Engineer: The target is a DUF1543 domain-containing protein, with this sequence: MNLFVVYIGGSHPNSLIELHDIRFIAANTIEDTYDALRKSWWGLPKSLHIDAWGILNYADGHSIQISQEQPEEHSNKLFFANLGGYDQRQFIELHKNIFVVATDEFEAKQKALMQISDWESPHRDYLYEVDNLLDLNLLLKNEGYYLHLNGQAESKPFEFTCSYNPIGRI

The starting minibinder is: RRRRSRLELEPARNARGERGVVLREKEDGRWSMVAVRLDRARDPERLIEELRRAPDLRAAKAIARRYLR

Predicted complex (target, then binder):
């Protein structure tokens, strides 16, 4: 059982710009995620595709395992934070996706803002806001799963596959 | 006539050690948070002074945008 992180996209007649969103699904294989992705998709059903996906095994100094058994220690929670940013030289809102381990939403938002580092280039984005915060422990508990978070000294990057995969159905 | 939200300003450094401030406002039990990087602001000390006088997060964001240009 793995925690899949899936970046999805598609179209809608009321949107000039292609829709994109992210999903978190407990599954054994990437193919086992397809039905849940289809159910959650709000754009045109035929347009649904996967742009990238990965298994979330590590975040914020913690290893991550998922099972149907509740962990003994459960004060720490895994959060997904979507940050919005501003660069006046670009006609878009900038976004960053960050995973943090924290005990509550206040700590999670503060950690996410402090972990902003511009990996790609010298950005001029001086202002970041926490647009959305998702408690992944709560999300998975609603599906009968629990996260087991164990502290580790070594940091590991999120590994993912960029692969266009049309999964839309009629 | 006290408001339900209160703006907090906290100096901070990000993971790369770059100077910033975190602006926080609690409204109806929920925190909204914004980080402003000072190392790229045109006049960071004046920016901090204006941010400390801001009445709310909306005003603080508007102030910060003037210094990031």
């Amino acid at each position: 059982m793995n925690l899949f992180v899936v970046y999805i996209g598609g179209s809608h007649p009321n949107s000039l710009i292609e829709l994109h969103d992210i999903r978190f699904i407990a599954a054994n294989t990437i193919e086992d995620t397809y039905d849940a992705l289809r159910k959650s998709w709000w754009g045109l059903p035929k347009s649904l595709h996967i742009d990238a996906w990965g298994i979330l095994n590590y975040a914020d100094g913690h290893s991550i395992q998922i099972s149907q058994e509740q962990p003994e220690e459960h004060s720490n929670k895994l959060f997904f934070a979507n940050l919005g940013g501003y660069d006046q030289r670009q006609f878009i809102e900038l976004h960053k996706n960050i995973f943090v381990v924290a005990t509550d939403e206040f700590e999670a938002k503060q950690k996410a803002l402090m972990q902003i580092s511009d990996w790609e280039s010298p950005h001029r984005d001086y202002l970041y806001e926490v647009d959305n915060l998702l408690d992944l422990n709560l999300l998975l508990k609603n599906e009968g799963y629990y996260l087991h978070l164990n502290g580790q000294a070594e940091s590991k990057p999120f590994e993912f596959t960029c692969s266009y995969n049309p999964i839309g159905r009629i | 006539r006290r408001r339900r939200s209160r703006l907090e300003l906290e100096p901070a450094r990000n993971a790369r050690g770059e100077r910033g401030v975190v602006l926080r406002e609690k409204e109806d039990g929920r925190w909204s948070m914004v980080a402003v990087r000072l190392d790229r602001a045109r006049d960071p000390e004046r920016l901090i002074e204006e941010l400390r006088r801001a009445p709310d997060l909306r005003a603080a964001k508007a102030i910060a945008r003037r210094y990031l240009r």

Analyst: All structures and binding effects here are computed, and would need experiments to confirm them.

Engineer: The first variant is A35E. The binder's Ala35, in its third strand, rests on target Leu113 and pairs backbones with target Tyr128. What happens?

Analyst: It comes out far behind the starting design in the prediction, with no reliable pose. Glutamate probably puts a charge against a greasy surface, where shedding its water is costly.

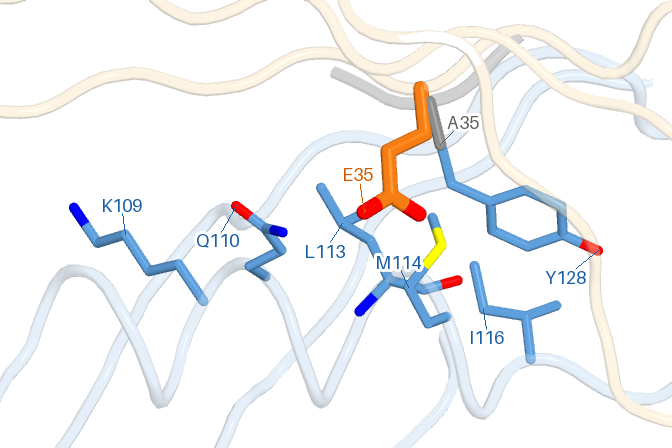
A35E laid onto the parent's pose near target Leu113, Met114 and Tyr128, with the old side chain gray, the new one orange and target residues blue. Throughout, dashed lines are the polar contacts of just the one model drawn; the text goes by what most predictions agree on, which may be fewer bonds.

Engineer: What about R24F/R37P? Arg24, in the second strand, lies against target Phe106 and hydrogen-bonds to Gln110. Arg37 pairs backbones with target Tyr126.

Analyst: The variant ranks worse, and its placement is uncertain. Phenylalanine cannot make arginine's hydrogen bond, and proline lacks the backbone NH used in strand pairing. Either could be responsible.

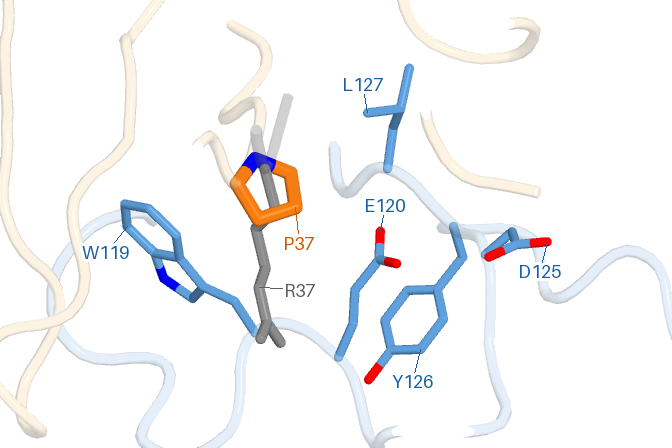
R37P beside target Asp125, Tyr126 and Leu127.

Engineer: Next is R40E, in a binder loop, where arginine hydrogen-bonds to the backbone of target His123.

Analyst: Computed binding is essentially unchanged. Glutamate only grazes His123, so the original bond seems to contribute little.

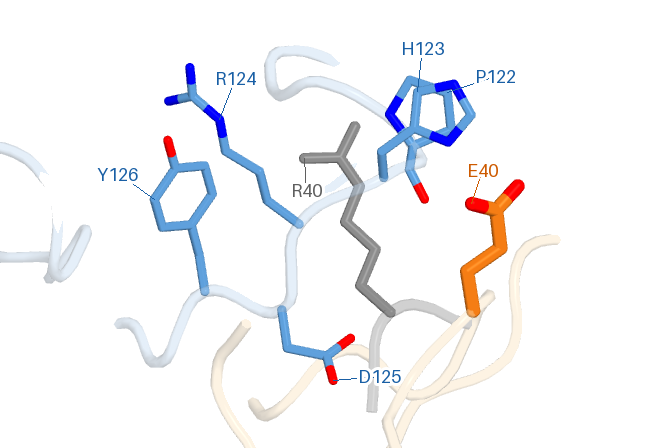
R40E near target Pro122, His123 and Arg124.

Engineer: And R40H/R65V/L68M? Besides Arg40's bond to His123, this involves Arg65, in the second helix, against target Tyr86, and Leu68 against target Tyr126.

Analyst: It ranks level with the parent. His40 lies along the target from Pro122 to Tyr126, with hydrogen bonds to the backbone. Met68 keeps the Tyr126 contact and binder Arg69 bonds to target Gln88, but Val65 loses Tyr86. Gains and losses may cancel.

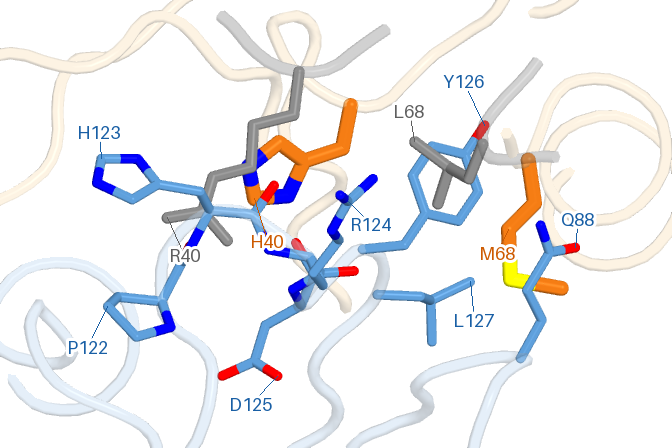
R40H and L68M with target Gln88 and the stretch from Pro122 to Leu127.

Engineer: Take M33I. In the third strand, Met33 nestles against target Phe106, Lys109 and Gln110, and pairs backbones with Val130.

Analyst: The predicted effect is negative, and no dependable pose emerges. Isoleucine is also hydrophobic, so shape is the likely issue: it branches near the backbone and lacks methionine's flexible reach.

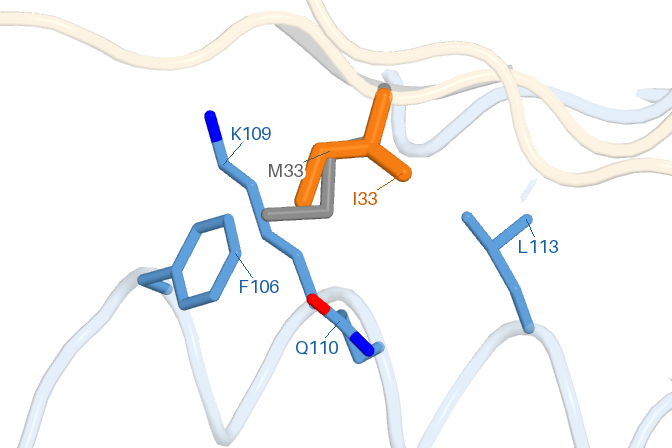
M33I facing target Phe106, Lys109, Gln110 and Leu113.

Engineer: How does V22I/R40Y/K61R fare? Val22 touches target Met114, Arg40 bonds to His123, and Lys61, in the second helix, forms a salt bridge with target Glu129.

Analyst: Neither ahead nor behind in the prediction. Ile22 touches Leu113 instead, Tyr40 leans on Pro122 and His123, and Arg61 preserves the bridge, while binder Ala12 loses Met114. These look like roughly even trades.

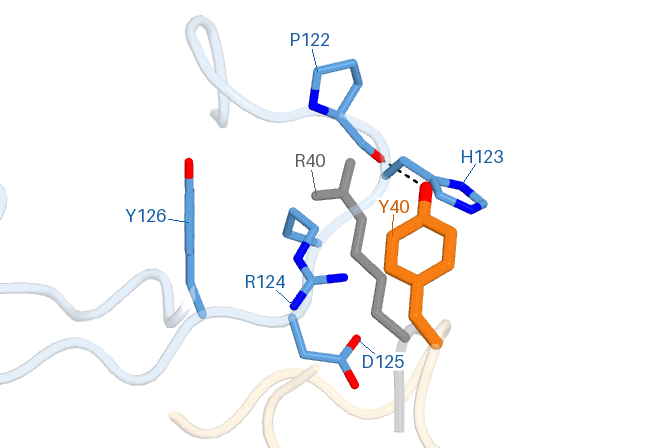
R40Y alongside target Pro122 and His123.

Engineer: Then R69L, at the binder's C-terminus, where arginine just brushes target Gln88.

Analyst: The ranking holds steady. Leucine makes equally little contact, so this side chain appears to matter little.

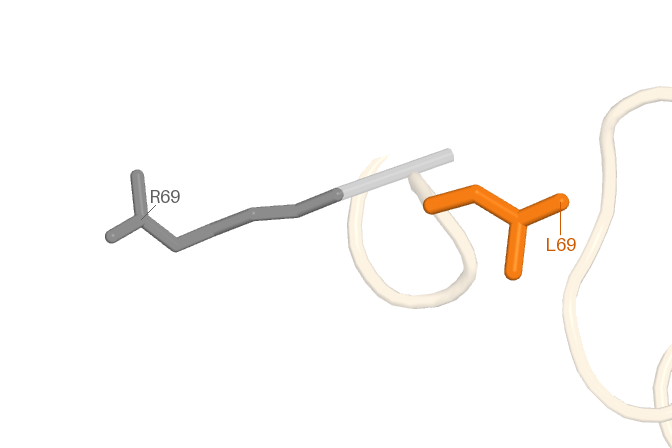
R69L with the old binder laid onto the new pose and no target residue close enough to draw.

Engineer: What of R13L/R24L/R30N? Arg13 grazes target Met114, and Arg24 holds Phe106 and Gln110. Arg30 forms a salt bridge with target Glu105, though it sits near the like-charged Lys109.

Analyst: Computed binding goes down, with no trustworthy pose. Losing the Gln110 bond or the Glu105 bridge could explain it, but the swaps cannot be separated.

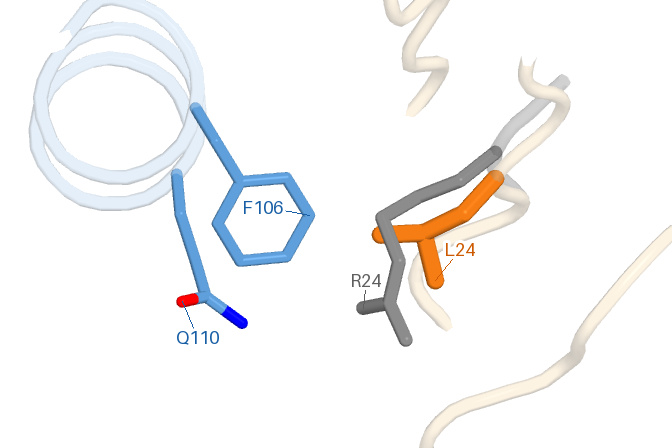
R24L next to target Phe106 and Gln110.

Engineer: Now E27V/A35L/R37M. Glu27 has no lasting target contact, Ala35 sits on target Leu113 and pairs with Tyr128, and Arg37 pairs with Tyr126.

Analyst: This ranks better and becomes the parent. Leu35 keeps its backbone pairing and touches both Leu113 and Tyr128. Met37 meets Ser117, though its Tyr126 pairing is absent from this model, and Val27 stays clear of the target. Nearby contacts rearrange, with binder Ala15 now bonding to target Asp118. Fuller hydrophobic packing plausibly helps, but no single swap can take the credit.

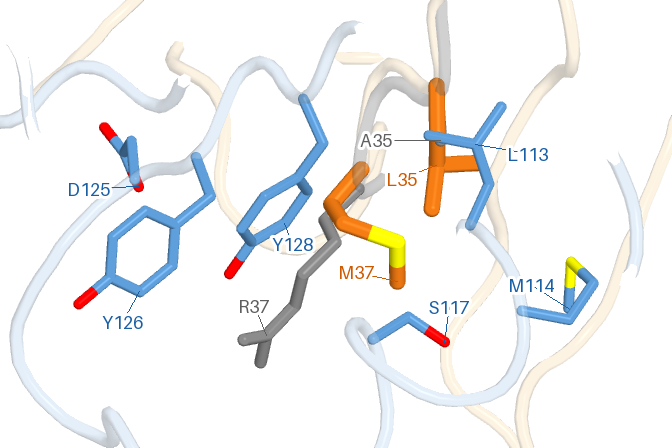
A35L and R37M among target Leu113, Ser117, Tyr126 and Tyr128.

Engineer: On that parent, what does M33R do? Met33 still contacts target Phe106, Lys109 and Gln110 and pairs with Val130.

Analyst: Computed binding drops sharply. Arg33 reaches Phe106, Lys109 and Leu113 and hydrogen-bonds to Gln110, but the Val130 pairing disappears, as does binder Arg30's bridge to Glu105. A positive charge beside Lys109 probably unsettles this end of the strand, and the new bond does not compensate.

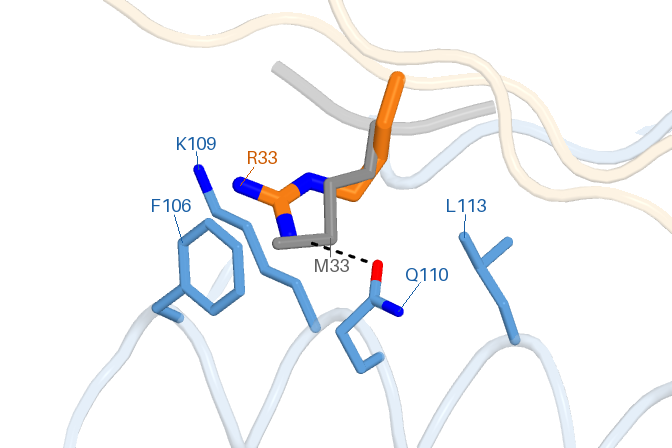
R%M33R among target Phe106, Lys109, Gln110 and Leu113.

Engineer: And A15N? This binder loop residue hydrogen-bonds through its backbone to target Asp118.

Analyst: The predicted effect is neutral. Asparagine keeps that bond and adds side-chain contact and hydrogen bonding to Asp118, perhaps merely replacing bonds both would make with water.

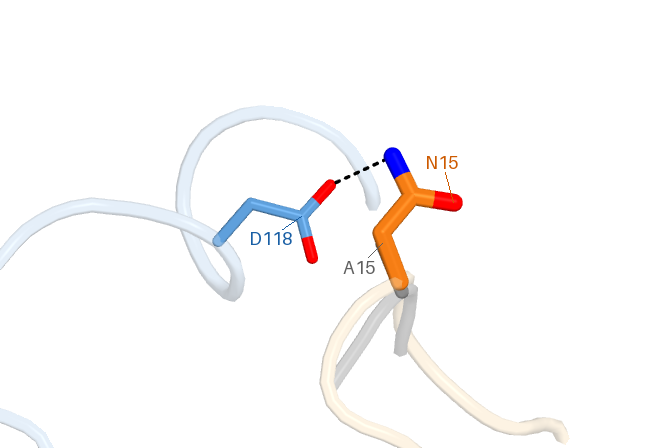
A15N beside target Asp118.

Engineer: Consider A15K/R40A. Ala15 has that backbone bond to Asp118, while Arg40 now lies on target Tyr126 and hydrogen-bonds to Tyr128 and the Ser117 backbone.

Analyst: The pair comes out ahead in the prediction and is carried forward. Lys15 keeps the bond and rests against Asp118, and Ala40 fits against Pro122 and Tyr126. Binder Arg16, Arg65 and Tyr67 gain hydrogen bonds to target Ser117, Tyr86 and Tyr126, respectively. Lysine may suit the acidic neighbor, or alanine may let the loop settle closer.

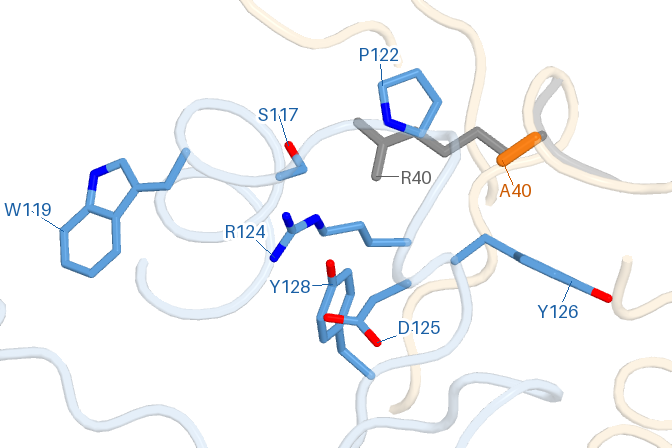
R40A near target Ser117, Pro122, Tyr126 and Tyr128.

Engineer: Next comes M37A/K61P/R69Y. In this parent, Met37 touches target Ser117 and Tyr126 and pairs with the latter's backbone. Lys61 bridges to Glu129, and Arg69's backbone bonds to Gln88.

Analyst: It ranks far worse and cannot be placed with confidence. Alanine gives up packing, while proline removes the bridging charge and may distort the helix. Their shares of the loss are unknown.

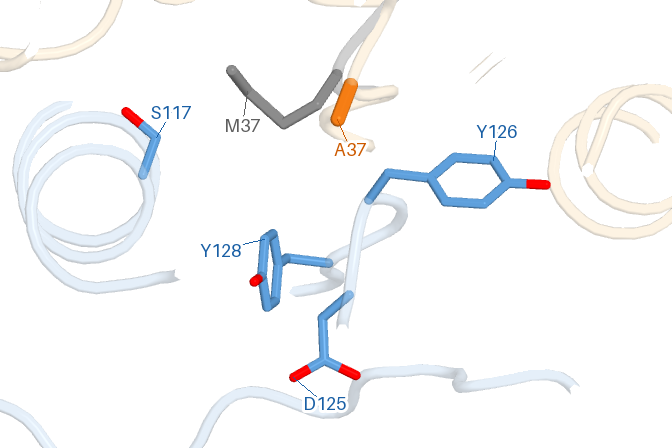
M37A laid onto the parent's pose near target Ser117, Tyr126 and Tyr128.

Engineer: What about W31F/K61E? Trp31 lies against target Phe106 and has a backbone hydrogen bond with Lys109, and Lys61 bridges to Glu129.

Analyst: The predicted effect is strongly negative, leaving the pose unresolved. Glu61 would likely repel Glu129, and the smaller ring at 31 may cover Phe106 less well. Neither swap is tested alone.

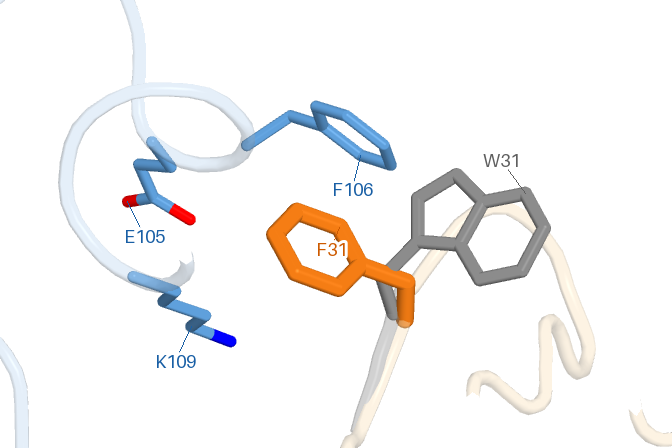
W31F laid onto the parent's pose by target Glu105, Phe106 and Lys109.

Engineer: How about A40V alone? Ala40 sits against target Pro122 and Tyr126.

Analyst: That falls far behind in the prediction. The pose shifts, Val40 has no stable contact, and binder Arg16 and Arg24 lose hydrogen bonds to the target. Larger residues were tolerated here in the starting design, so size alone is a poor explanation. Valine's branching next to the backbone may not suit the loop in this parent.

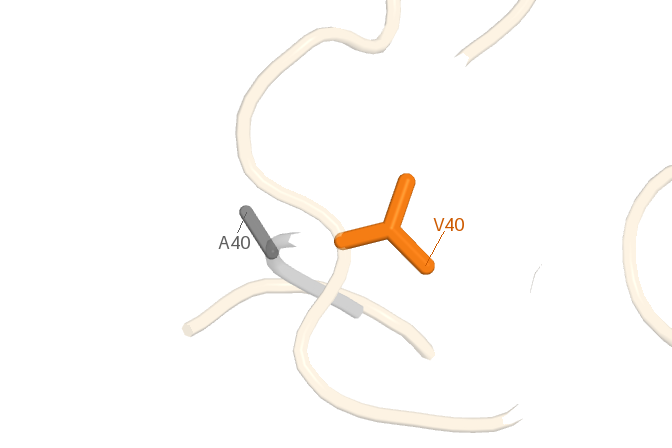
A40V with the old binder laid onto the new pose and no target residue near enough to show.

Engineer: Then G20V, in the second strand, where glycine makes no regular contact with the target.

Analyst: Computed binding goes up, making this the new parent. Val20 reaches target Met114, as Leu35 now does too. Binder Arg16 trades its bonds to the target backbone for a salt bridge with Glu120, and binder Glu18 bridges to target Arg124. Valine probably covers exposed hydrophobic surface, and it favors a strand more than glycine does.

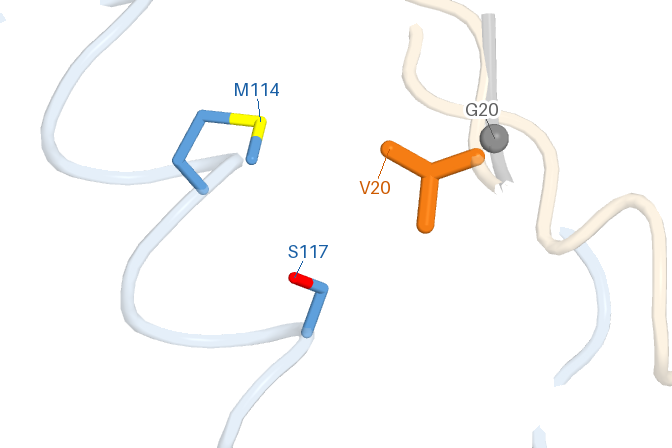
G20V beside target Met114 and Ser117.

Engineer: What happens with M33I/L35F/K61V? Met33 holds its site by target Phe106. Leu35 touches Leu113, Met114 and Ser117 and pairs with Tyr128, while Lys61 touches Leu127 and bridges to Glu129.

Analyst: The variant ranks much worse, with no credible pose. M33I was already unfavorable alone in the starting design. Phenylalanine may also crowd position 35, and valine cannot form the salt bridge.

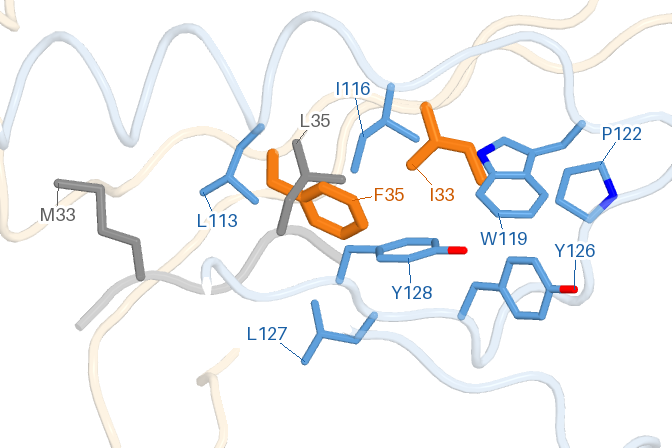
L35F and M33I with target Leu113, Ile116 and Tyr128.

Engineer: And R24Y by itself? Arg24 lies on target Phe106 and hydrogen-bonds to Gln110.

Analyst: It comes out behind in the prediction. Tyrosine keeps the Phe106 contact but misses Gln110, and binder Arg16 exchanges its Glu120 bridge for a bond to that residue's backbone. Arginine seems to fit because it offers both a flat surface and a long-reaching hydrogen-bond donor, consistent with the earlier variants carrying phenylalanine or leucine here.

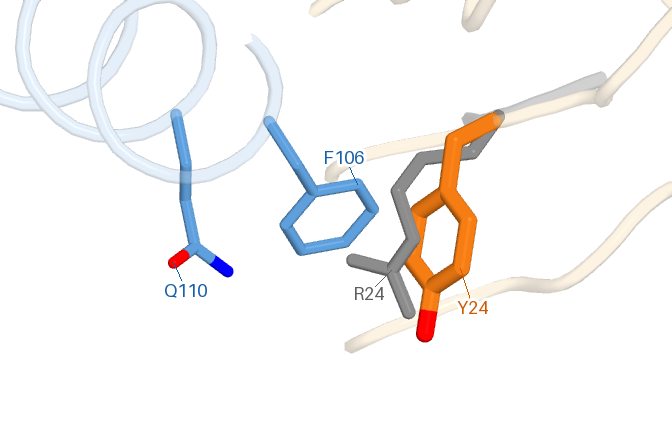
R24Y near target Phe106 and Gln110.

Engineer: What does P11L/V34A give? Pro11, in the first strand, has no persistent target contact, and Val34 touches target Leu127 and Glu129.

Analyst: Computed binding hardly moves, so the parent stays. Leu11 remains out of contact, and Ala34 keeps only Glu129. The bridges to target Glu120 and Arg124 vanish, while binder Arg16 regains bonds to the Ser117 and Asp118 backbone. These polar contacts appear interchangeable.

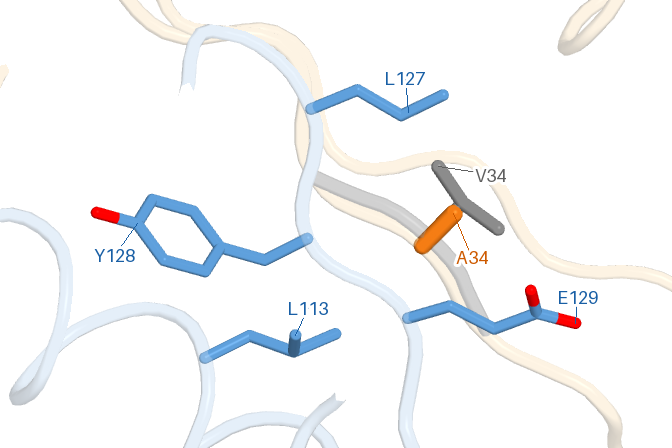
V34A beside target Leu127 and Glu129.

Engineer: Which design is best overall?

Analyst: The one carrying A15K/G20V/E27V/A35L/R37M/R40A. It ranks far better than the start, with a confidently predicted interface: RRRRSRLELEPARNKRGERVVVLREKVDGRWSMVLVMLDAARDPERLIEELRRAPDLRAAKAIARRYLR

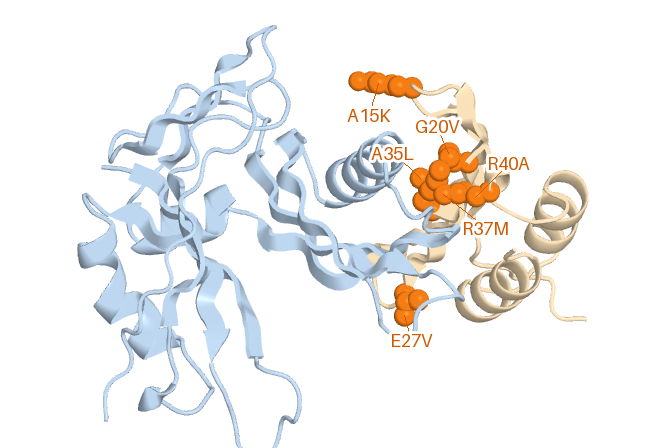
The whole final complex, with the target pale blue, the binder pale orange and side chains that differ from the start as orange spheres.

Engineer: So what does this target want from a binder?

Analyst: The predictions favor a strand that pairs with the backbone of target Tyr126, Tyr128 and Val130 while laying hydrophobic side chains against the neighboring helix. On the binder, that means flexible methionine at 33, leucine at 35 and methionine at 37, with Trp31 on target Phe106 and Val20 on target Met114. The evidence is most direct for positions 20 and 33, since Leu35 and Met37 arrived together and Trp31 was never changed alone.

Around that core, they favor Arg24 reaching target Gln110, a positive residue at 61 facing target Glu129, and Lys15 and Ala40 as a pair in the loops. Binder positions 11, 34 and 69 look more forgiving. The swaps to avoid are glutamate at 35, arginine or isoleucine at 33, tyrosine at 24 and valine at 40, and probably proline in the pairing strand or the second helix.